# Fitting a nanobody to an SH3b domain-containing protein

How can one binder satisfy a surface that mixes greasy, polar and acidic side chains? Covering nonpolar groups frees ordered water, but burying polar ones is costly unless they find new partners. That is the problem at this site on an SH3b domain-containing protein from Ruminococcus albus.

Target sequence: MANFKRRVLSAAVSLLMFGTAAGTAAGTACVVSQPITASAYTSWGGYNSPTYIKAKSGLNMRTGAGTNYKKITAIPYGTWVTTTRLSDNGWAYVTYKTKKKTYYGWIFLNNAQYAEVYLD

Starting nanobody: QVQLVESGGGLVQAGGTLKLSCAASGSISSFFTLAWYRQAPGKQRELVASILSYGRIKYADSVKGRFTISKDNAENTLYLRMNSLKPEDTAVYYCKATRVTPDSRTDYWGQGTQVTVSS

Structure prediction before any mutation:
Amino acid sequence: MANFKRRVLSAAVSLLMFGTAAGTAAGTACVVSQPITASAYTSWGGYNSPTYIKAKSGLNMRTGAGTNYKKITAIPYGTWVTTTRLSDNGWAYVTYKTKKKTYYGWIFLNNAQYAEVYLD
Amino acid sequence: QVQLVESGGGLVQAGGTLKLSCAASGSISSFFTLAWYRQAPGKQRELVASILSYGRIKYADSVKGRFTISKDNAENTLYLRMNSLKPEDTAVYYCKATRVTPDSRTDYWGQGTQVTVSS
Repeated sequence: MANFKRRVLSAAVSLLMFGTAAGTAAGTACVVSQPITASAYTSWGGYNSPTYIKAKSGLNMRTGAGTNYKKITAIPYGTWVTTTRLSDNGWAYVTYKTKKKTYYGWIFLNNAQYAEVYLD
Repeated sequence: QVQLVESGGGLVQAGGTLKLSCAASGSISSFFTLAWYRQAPGKQRELVASILSYGRIKYADSVKGRFTISKDNAENTLYLRMNSLKPEDTAVYYCKATRVTPDSRTDYWGQGTQVTVSS
């Protein structure tokens, strides 16, 4: 009908198509979305973004975007690193420079709660 | 449980404008990604526009310059403003929201709203 913003659609019936439009029962109210859960991830490069580690206990860097990947090192609270890739599952690939060596790996951002990426 | 409800679709003449809304039952600031997809008859569902958690916006090439994605966190609503509509834009438009954990990604979909652009 439901989708009744059809000021011009005062023709005919509800109208509720639905994803269902092909043949489902009537214009039932709001339809609850069906969650789809995935463990695989996709990532994009091309970033060079300052990133601040906000997690008070520090943040683990891993070999992949997930907790099933091995830990490389921990990045202390208050550290600035550089994000070069972002994933579709909430991880960032970062360059972490210390006096001794440079580390490359994935950190979980927790939607900016653990680390904040400053995109420009 | 997350509910996403699209609205604002309808029949419009070529060159016209529509604004789609997607109302969420919970806070949209908690989602990692918010997006609009569309599916024309006989075609695969395709990305139209998306907002990533850090404000990066992406558009399909076919809609750049004509469509604008935006959100209102206070109203828990995602928008798609569609200008200069063409018959090729005729499709069911779906809202998608993505929540993430360290080990998973969960996508929530609305049921869609029909957009029909007549020539």

All structures here are computed, and every binding outcome is a prediction drawn from them, not a measurement. Numbering runs sequentially along each chain, not by an antibody scheme. Each variant is built on, and compared with, the best design so far, called the incumbent. All substitutions are in the binder's CDR loops.

## 1. V100N + D103H

In CDR3, Val100 rests against target Asn89 and Phe108, and Asp103 hydrogen-bonds to target Thr67. How should this variant rank against the starting design?

Result: Below it, by prediction. No reliable binding arrangement emerges. Putting an amide beside an aromatic ring and replacing a hydrogen-bonding carboxylate could each be costly.

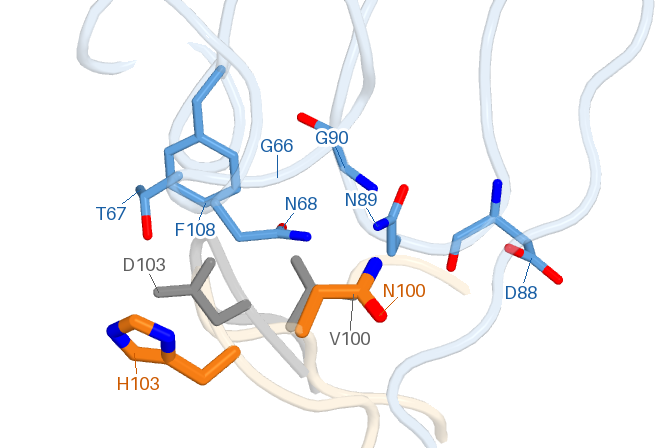
V100N + D103H laid onto the earlier pose near target Thr67, Asn89 and Phe108, with old side chains gray, new ones orange and target residues blue. These views use one predicted model apiece and draw its polar contacts as dashes; the text follows the consensus of the predictions, so the two can differ.

## 2. T33L + R56F + K58R

Thr33 in CDR1 has no stable contact. In CDR2, Arg56 hydrogen-bonds to target Tyr47 and Lys58 grazes target Trp44. What happens to predicted binding?

Result: It probably improves, making this the incumbent. The binder shifts, with Leu33 against target Asp88, Arg58 against Trp44, and Phe56 covering target Leu86, Val117 and Leu119. A ring plausibly suits that greasy patch, though the three substitutions share the credit.

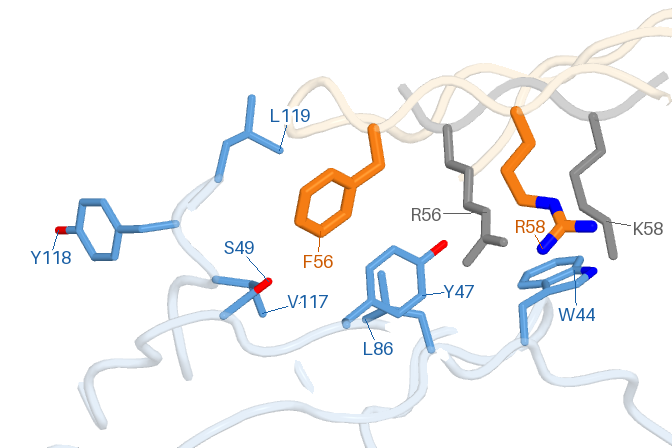
R56F + K58R near target Trp44, Tyr47, Leu86, Val117 and Leu119.

## 3. T101D + Y108D

In CDR3, Thr101 brushes target Asn89 and Phe108, while binder Tyr108 lies against target Pro35. Does this variant hold on more tightly?

Result: Seemingly not; its predicted grip loosens greatly, and its placement is uncertain. Carboxylates are probably poor partners for these largely nonpolar neighbors.

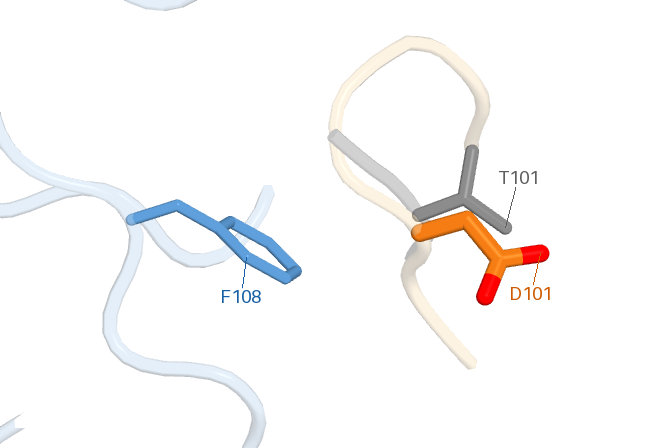
T101D beside target Phe108.

## 4. R58K + R105S

Arg58 leans on target Trp44. Arg105 in CDR3 forms a salt bridge with target Asp88, touches Asn89, and hydrogen-bonds to the backbone of Ala38 and Ala40. Where should this variant rank?

Result: Below the incumbent, in the prediction. Lys58 only skims Trp44, Ser105 finds no lasting partner, and the shifted binder loses hydrogen bonds to target Ile36 and Thr37. Arginine's reach and flat, charged tip may matter at either position.

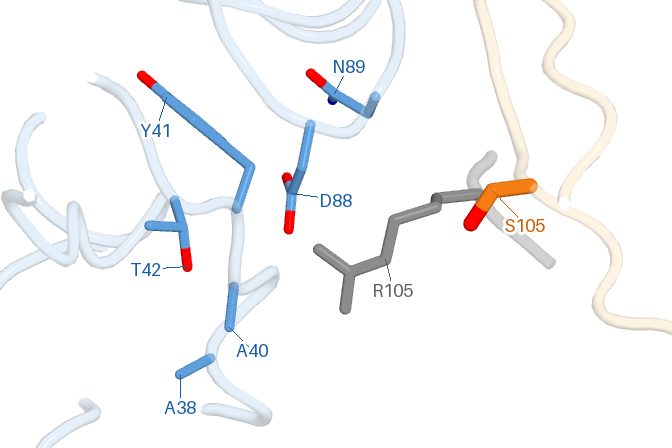
R105S near target Ala38, Ala40, Asp88 and Asn89.

## 5. S53A + F56R + R105S

Ser53 in CDR2 hydrogen-bonds to target Asn111, Phe56 covers the patch around target Val117, and Arg105 pairs with target Asp88. What happens to binding?

Result: It is predicted to deteriorate sharply, with no dependable pose. Giving up a hydrogen bond, nonpolar cover and a salt bridge together is probably too much.

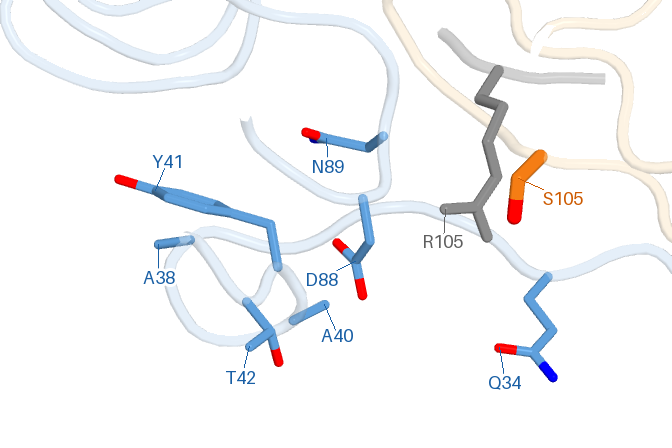
R105S near target Ala40, Asp88 and Asn89.

## 6. S30P + F32I

In CDR1, Ser30 lightly touches target Asn111, and Phe32 lies over target Asp88 and Gly90. Is the hold tighter?

Result: Seemingly not; the predicted grip is far looser and the pose unresolved. Proline may distort the loop, or branched isoleucine may fit poorly where a flat ring lies.

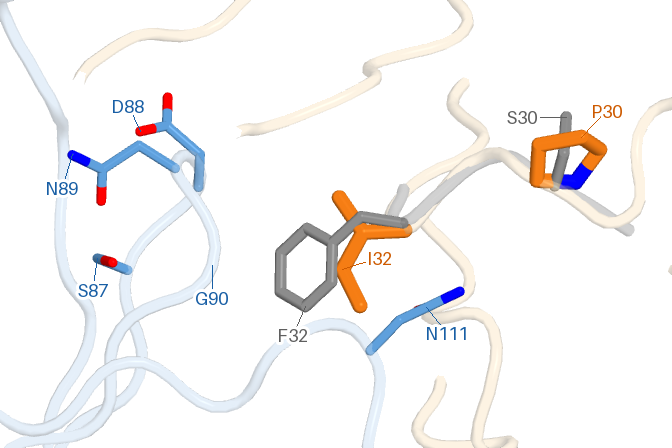
S30P + F32I laid onto the earlier pose near target Asp88, Gly90 and Asn111.

## 7. S53L + P102M

Ser53 hydrogen-bonds to target Asn111, and Pro102 in CDR3 touches target Phe108. How should this variant rank?

Result: Far above the incumbent in predicted binding, so it takes over. Leu53 contacts target Asn111 and Ala112, and Met102 reaches target Thr67, Trp91 and Phe108. As the binder shifts, its Tyr54 gains contacts with target Ala115 and Glu116. Added nonpolar burial likely outweighs the lost serine bond, but neither substitution is tested alone.

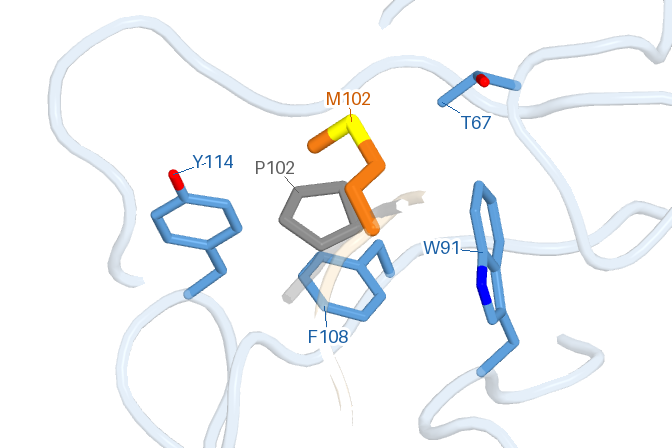
P102M near target Thr67, Trp91 and Phe108.

## 8. L53A + V100I

Leu53 sits against target Asn111 and Ala112, and Val100 against target Asn89 and Gly90. What happens to binding?

Result: It is expected to deteriorate greatly, and no trustworthy pose appears. Alanine may leave a gap, or isoleucine's extra carbon may crowd the target loop.

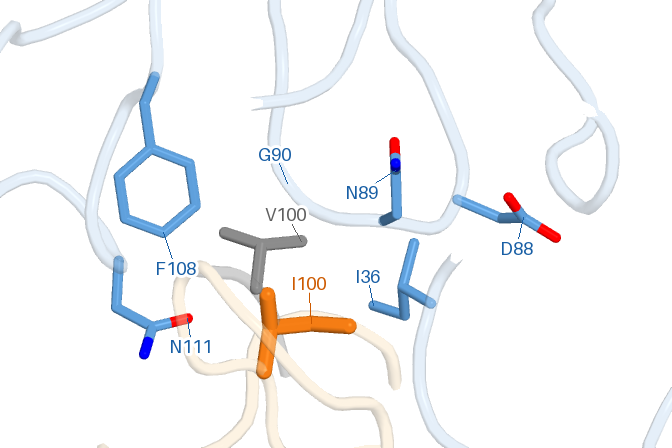
V100I near target Asn89, Gly90 and Phe108.

## 9. D103L + R105V

Asp103 hydrogen-bonds to target Thr67, while Arg105 engages target Asp88, Asn89 and Ala40. Does this variant hold more tightly?

Result: Seemingly not; its predicted grip loosens. In a shifted pose, Leu103 and Val105 make backbone hydrogen bonds to target Ile36 and Gln34 respectively, and Val105 still touches Asn89. These apparently fail to repay the lost salt bridge and Thr67 contacts.

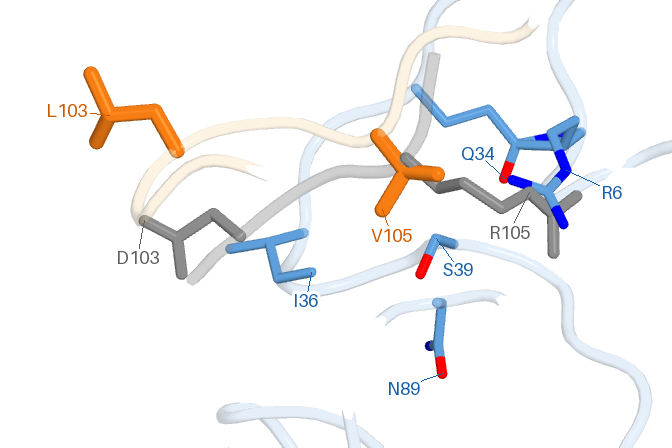
D103L + R105V near target Gln34, Ile36 and Asn89, with the old binder laid onto the new pose.

## 10. L52P + Y54R + V100Q

In CDR2, Leu52 touches target Trp44. Tyr54 nestles among target Leu109, Ala112, Glu116 and Val117, hydrogen-bonding to the backbone of Ala112 and Ala115. Val100 meets target Asn89 and Gly90. Where should this variant rank?

Result: Far below the incumbent, by prediction, with no settled placement. Proline could bend CDR2, while arginine and glutamine bring polar groups into close-fitting spots. Any of them might be responsible.

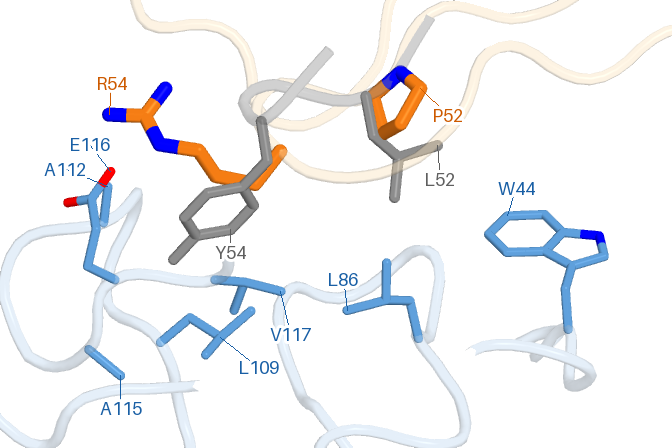
L52P + Y54R laid onto the earlier pose near target Trp44, Leu109, Ala112 and Val117.

## 11. D107N + Y108P

Neither Asp107 nor Tyr108, at the end of the binder's CDR3, keeps a steady target contact in the incumbent. What happens to binding?

Result: Predicted binding deteriorates sharply, and the pose becomes uncertain. The contacts do not explain this, although proline might alter the loop's shape.

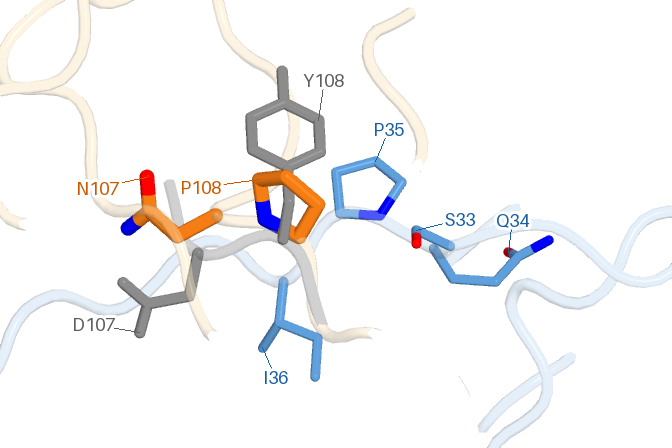
D107N + Y108P laid onto the earlier pose near target Ser33, Pro35 and Ile36.

## 12. Y54I + M102N

Tyr54 fits between target Leu109 and Val117, and Met102 contacts target Thr67, Trp91 and Phe108. Is the hold tighter?

Result: Seemingly not; the modelled grip is far weaker, with no convincing pose. Isoleucine may lack the ring's reach, and polar asparagine may suit the target's aromatics poorly.

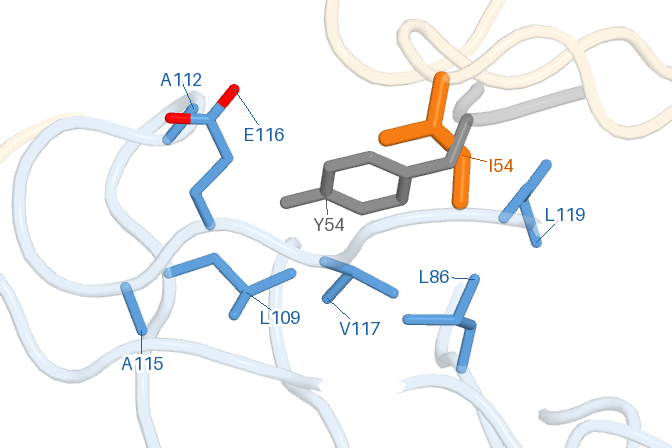
Y54I near target Leu109, Ala112 and Val117.

## 13. R105F + Y108N

Arg105 pairs with target Asp88 and bonds to the Ala40 backbone, while binder Tyr108 has no regular partner. How should this variant rank?

Result: Far below the incumbent, in the prediction. Phe105 retains only target Asn89, and Asn108 stays unengaged. The shifted binder gains contacts with target Asn111 but releases Thr67. Losing the charge pair is a plausible cause, though not an isolated one.

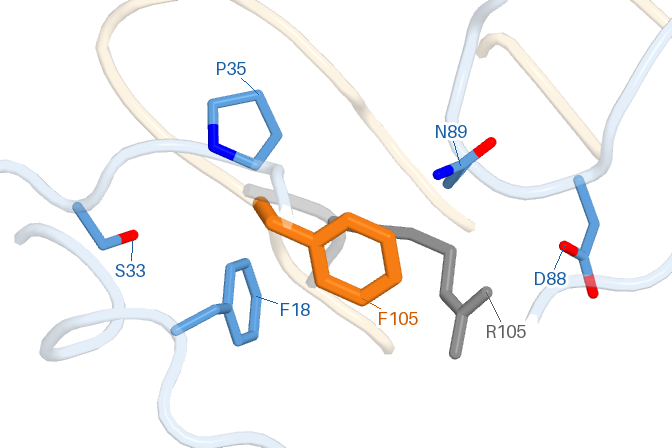
R105F near target Asp88 and Asn89, with the old binder laid onto the new pose.

## 14. Y54E + S104P

Tyr54 lies against target Leu109, Ala112, Glu116 and Val117, whereas Ser104 in CDR3 makes no lasting contact. What happens to binding?

Result: It is predicted to deteriorate greatly. Neither new residue engages steadily, Leu53 slides to target Leu86 and Val117, and Met102 leaves target Thr67. Glutamate probably fits badly among greasy groups and beside acidic Glu116; proline may contribute too.

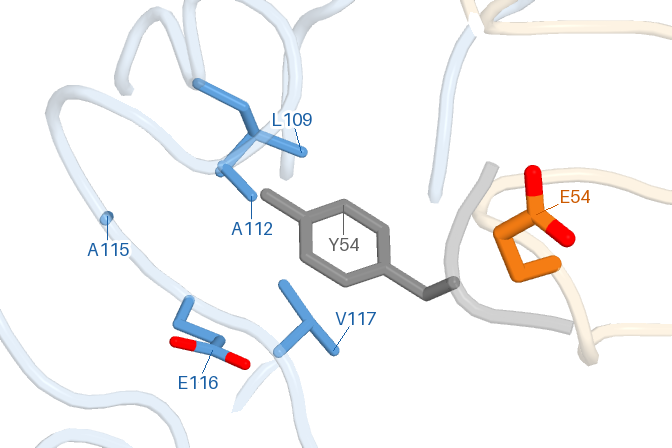
Y54E near target Leu109, Glu116 and Val117.

## 15. M102H + R105Q

Met102 touches target Thr67, Trp91 and Phe108, and Arg105 forms the salt bridge to target Asp88. Does this variant hold more tightly?

Result: Seemingly not; its predicted grip loosens greatly, and its position is unclear. Glutamine can hydrogen-bond but offers no charge, and histidine may be too polar for the aromatic patch.

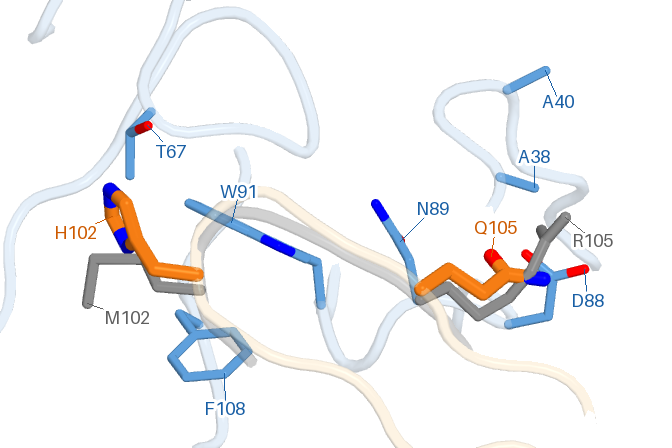
M102H + R105Q laid onto the earlier pose near target Asp88, Trp91 and Phe108.

## 16. Y54F + F56R + R105S

Tyr54 bonds to the backbone of target Ala112 and Ala115. Phe56 covers target Tyr47, Leu86, Val117 and Leu119, and Arg105 pairs with target Asp88. Where should this variant rank?

Result: Far below the incumbent, by prediction, without a credible pose. F56R + R105S also features in variant 5, so this outcome says little about removing the tyrosine hydroxyl.

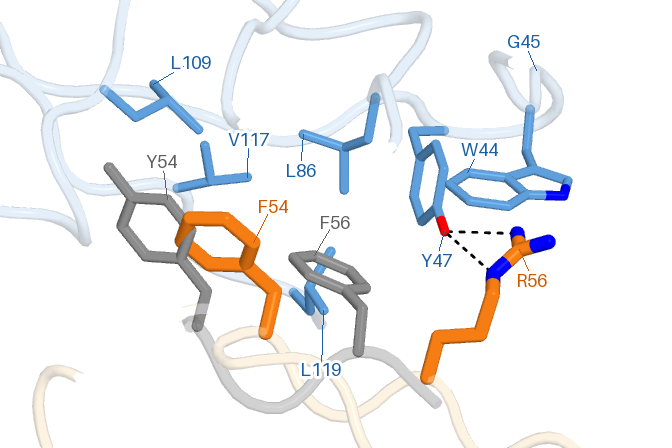
Y54F + F56R near target Tyr47, Leu86, Leu109 and Val117.

## 17. Y54F + F56R + R58T

Along CDR2, Tyr54 and Phe56 both touch target Val117, and Arg58 rests on target Trp44. What happens to binding?

Result: Predicted binding deteriorates sharply, with no reliable arrangement even though Arg105 remains. Every variant carrying F56R fares badly, suggesting that the greasy patch prefers a ring, although accompanying substitutions cloud each case.

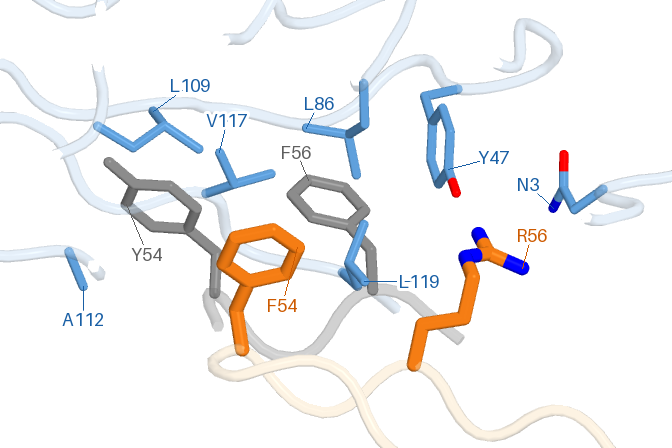
Y54F + F56R near target Tyr47, Leu86, Val117 and Leu119.

## 18. Y54F + M102P

Tyr54 combines ring contacts around target Leu109 with bonds to the Ala112 and Ala115 backbone. Met102 touches target Thr67, Trp91 and Phe108. Is the hold tighter?

Result: Seemingly yes, by prediction, and this variant becomes the incumbent. Phe54 keeps the ring contacts without those hydrogen bonds. The restored Pro102 touches Thr67 and Phe108, and its backbone bonds to Trp91. In the shifted pose, binder Ser30, Asp103 and Thr106 gain hydrogen bonds to target Asn111, Thr67 and Thr37 respectively. Proline may steady CDR3, but the credit cannot be divided.

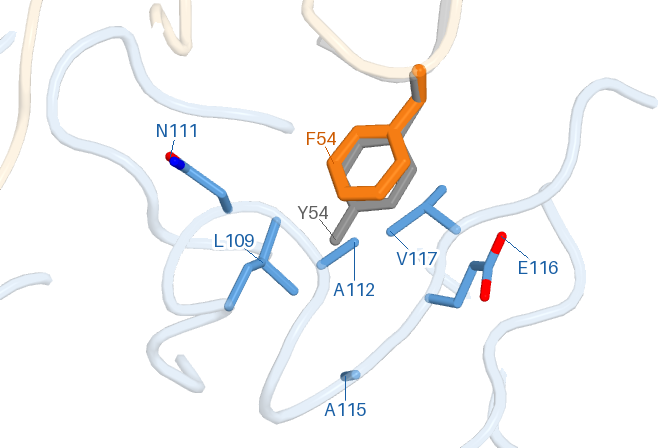
Y54F near target Leu109, Ala112, Glu116 and Val117.

## What the target wants

Variant 18 is the best design overall, with a confidently modelled interface and far better predicted binding than the start. It carries T33L + S53L + Y54F + R56F + K58R.

Final sequence: QVQLVESGGGLVQAGGTLKLSCAASGSISSFFLLAWYRQAPGKQRELVASILLFGFIRYADSVKGRFTISKDNAENTLYLRMNSLKPEDTAVYYCKATRVTPDSRTDYWGQGTQVTVSS

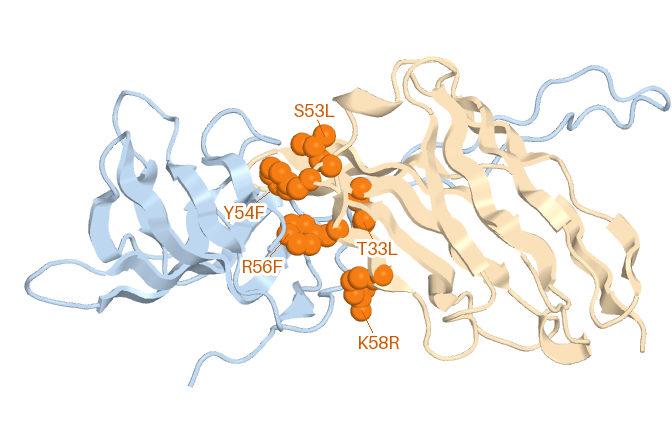
The whole final complex, with the target pale blue, the binder pale orange and side chains that differ from the start as orange spheres.

The predictions favor a largely nonpolar CDR2. Aromatic rings at binder positions 54 and 56 cover target Leu86, Leu109, Val117 and Leu119, and the hydroxyl at 54 appears dispensable. Beside them, Leu53 meets target Asn111 and Arg58 lies on target Trp44. In CDR1, Phe32 covers target Asp88 and Gly90.

In CDR3, they favor compact valine at 100 and nonpolar proline or methionine at 102, near target Phe108. Polar side chains belong where partners wait: Asp103 with target Thr67, and Arg105 with target Asp88.

The predictions discourage charge at 54 or 56, polar residues at 100 or 102, and any tested replacement of Arg105 or binder Tyr108. New prolines at 30, 52, 104 and 108 also accompany large predicted losses. Because every variant combines substitutions, each of these preferences remains an inference.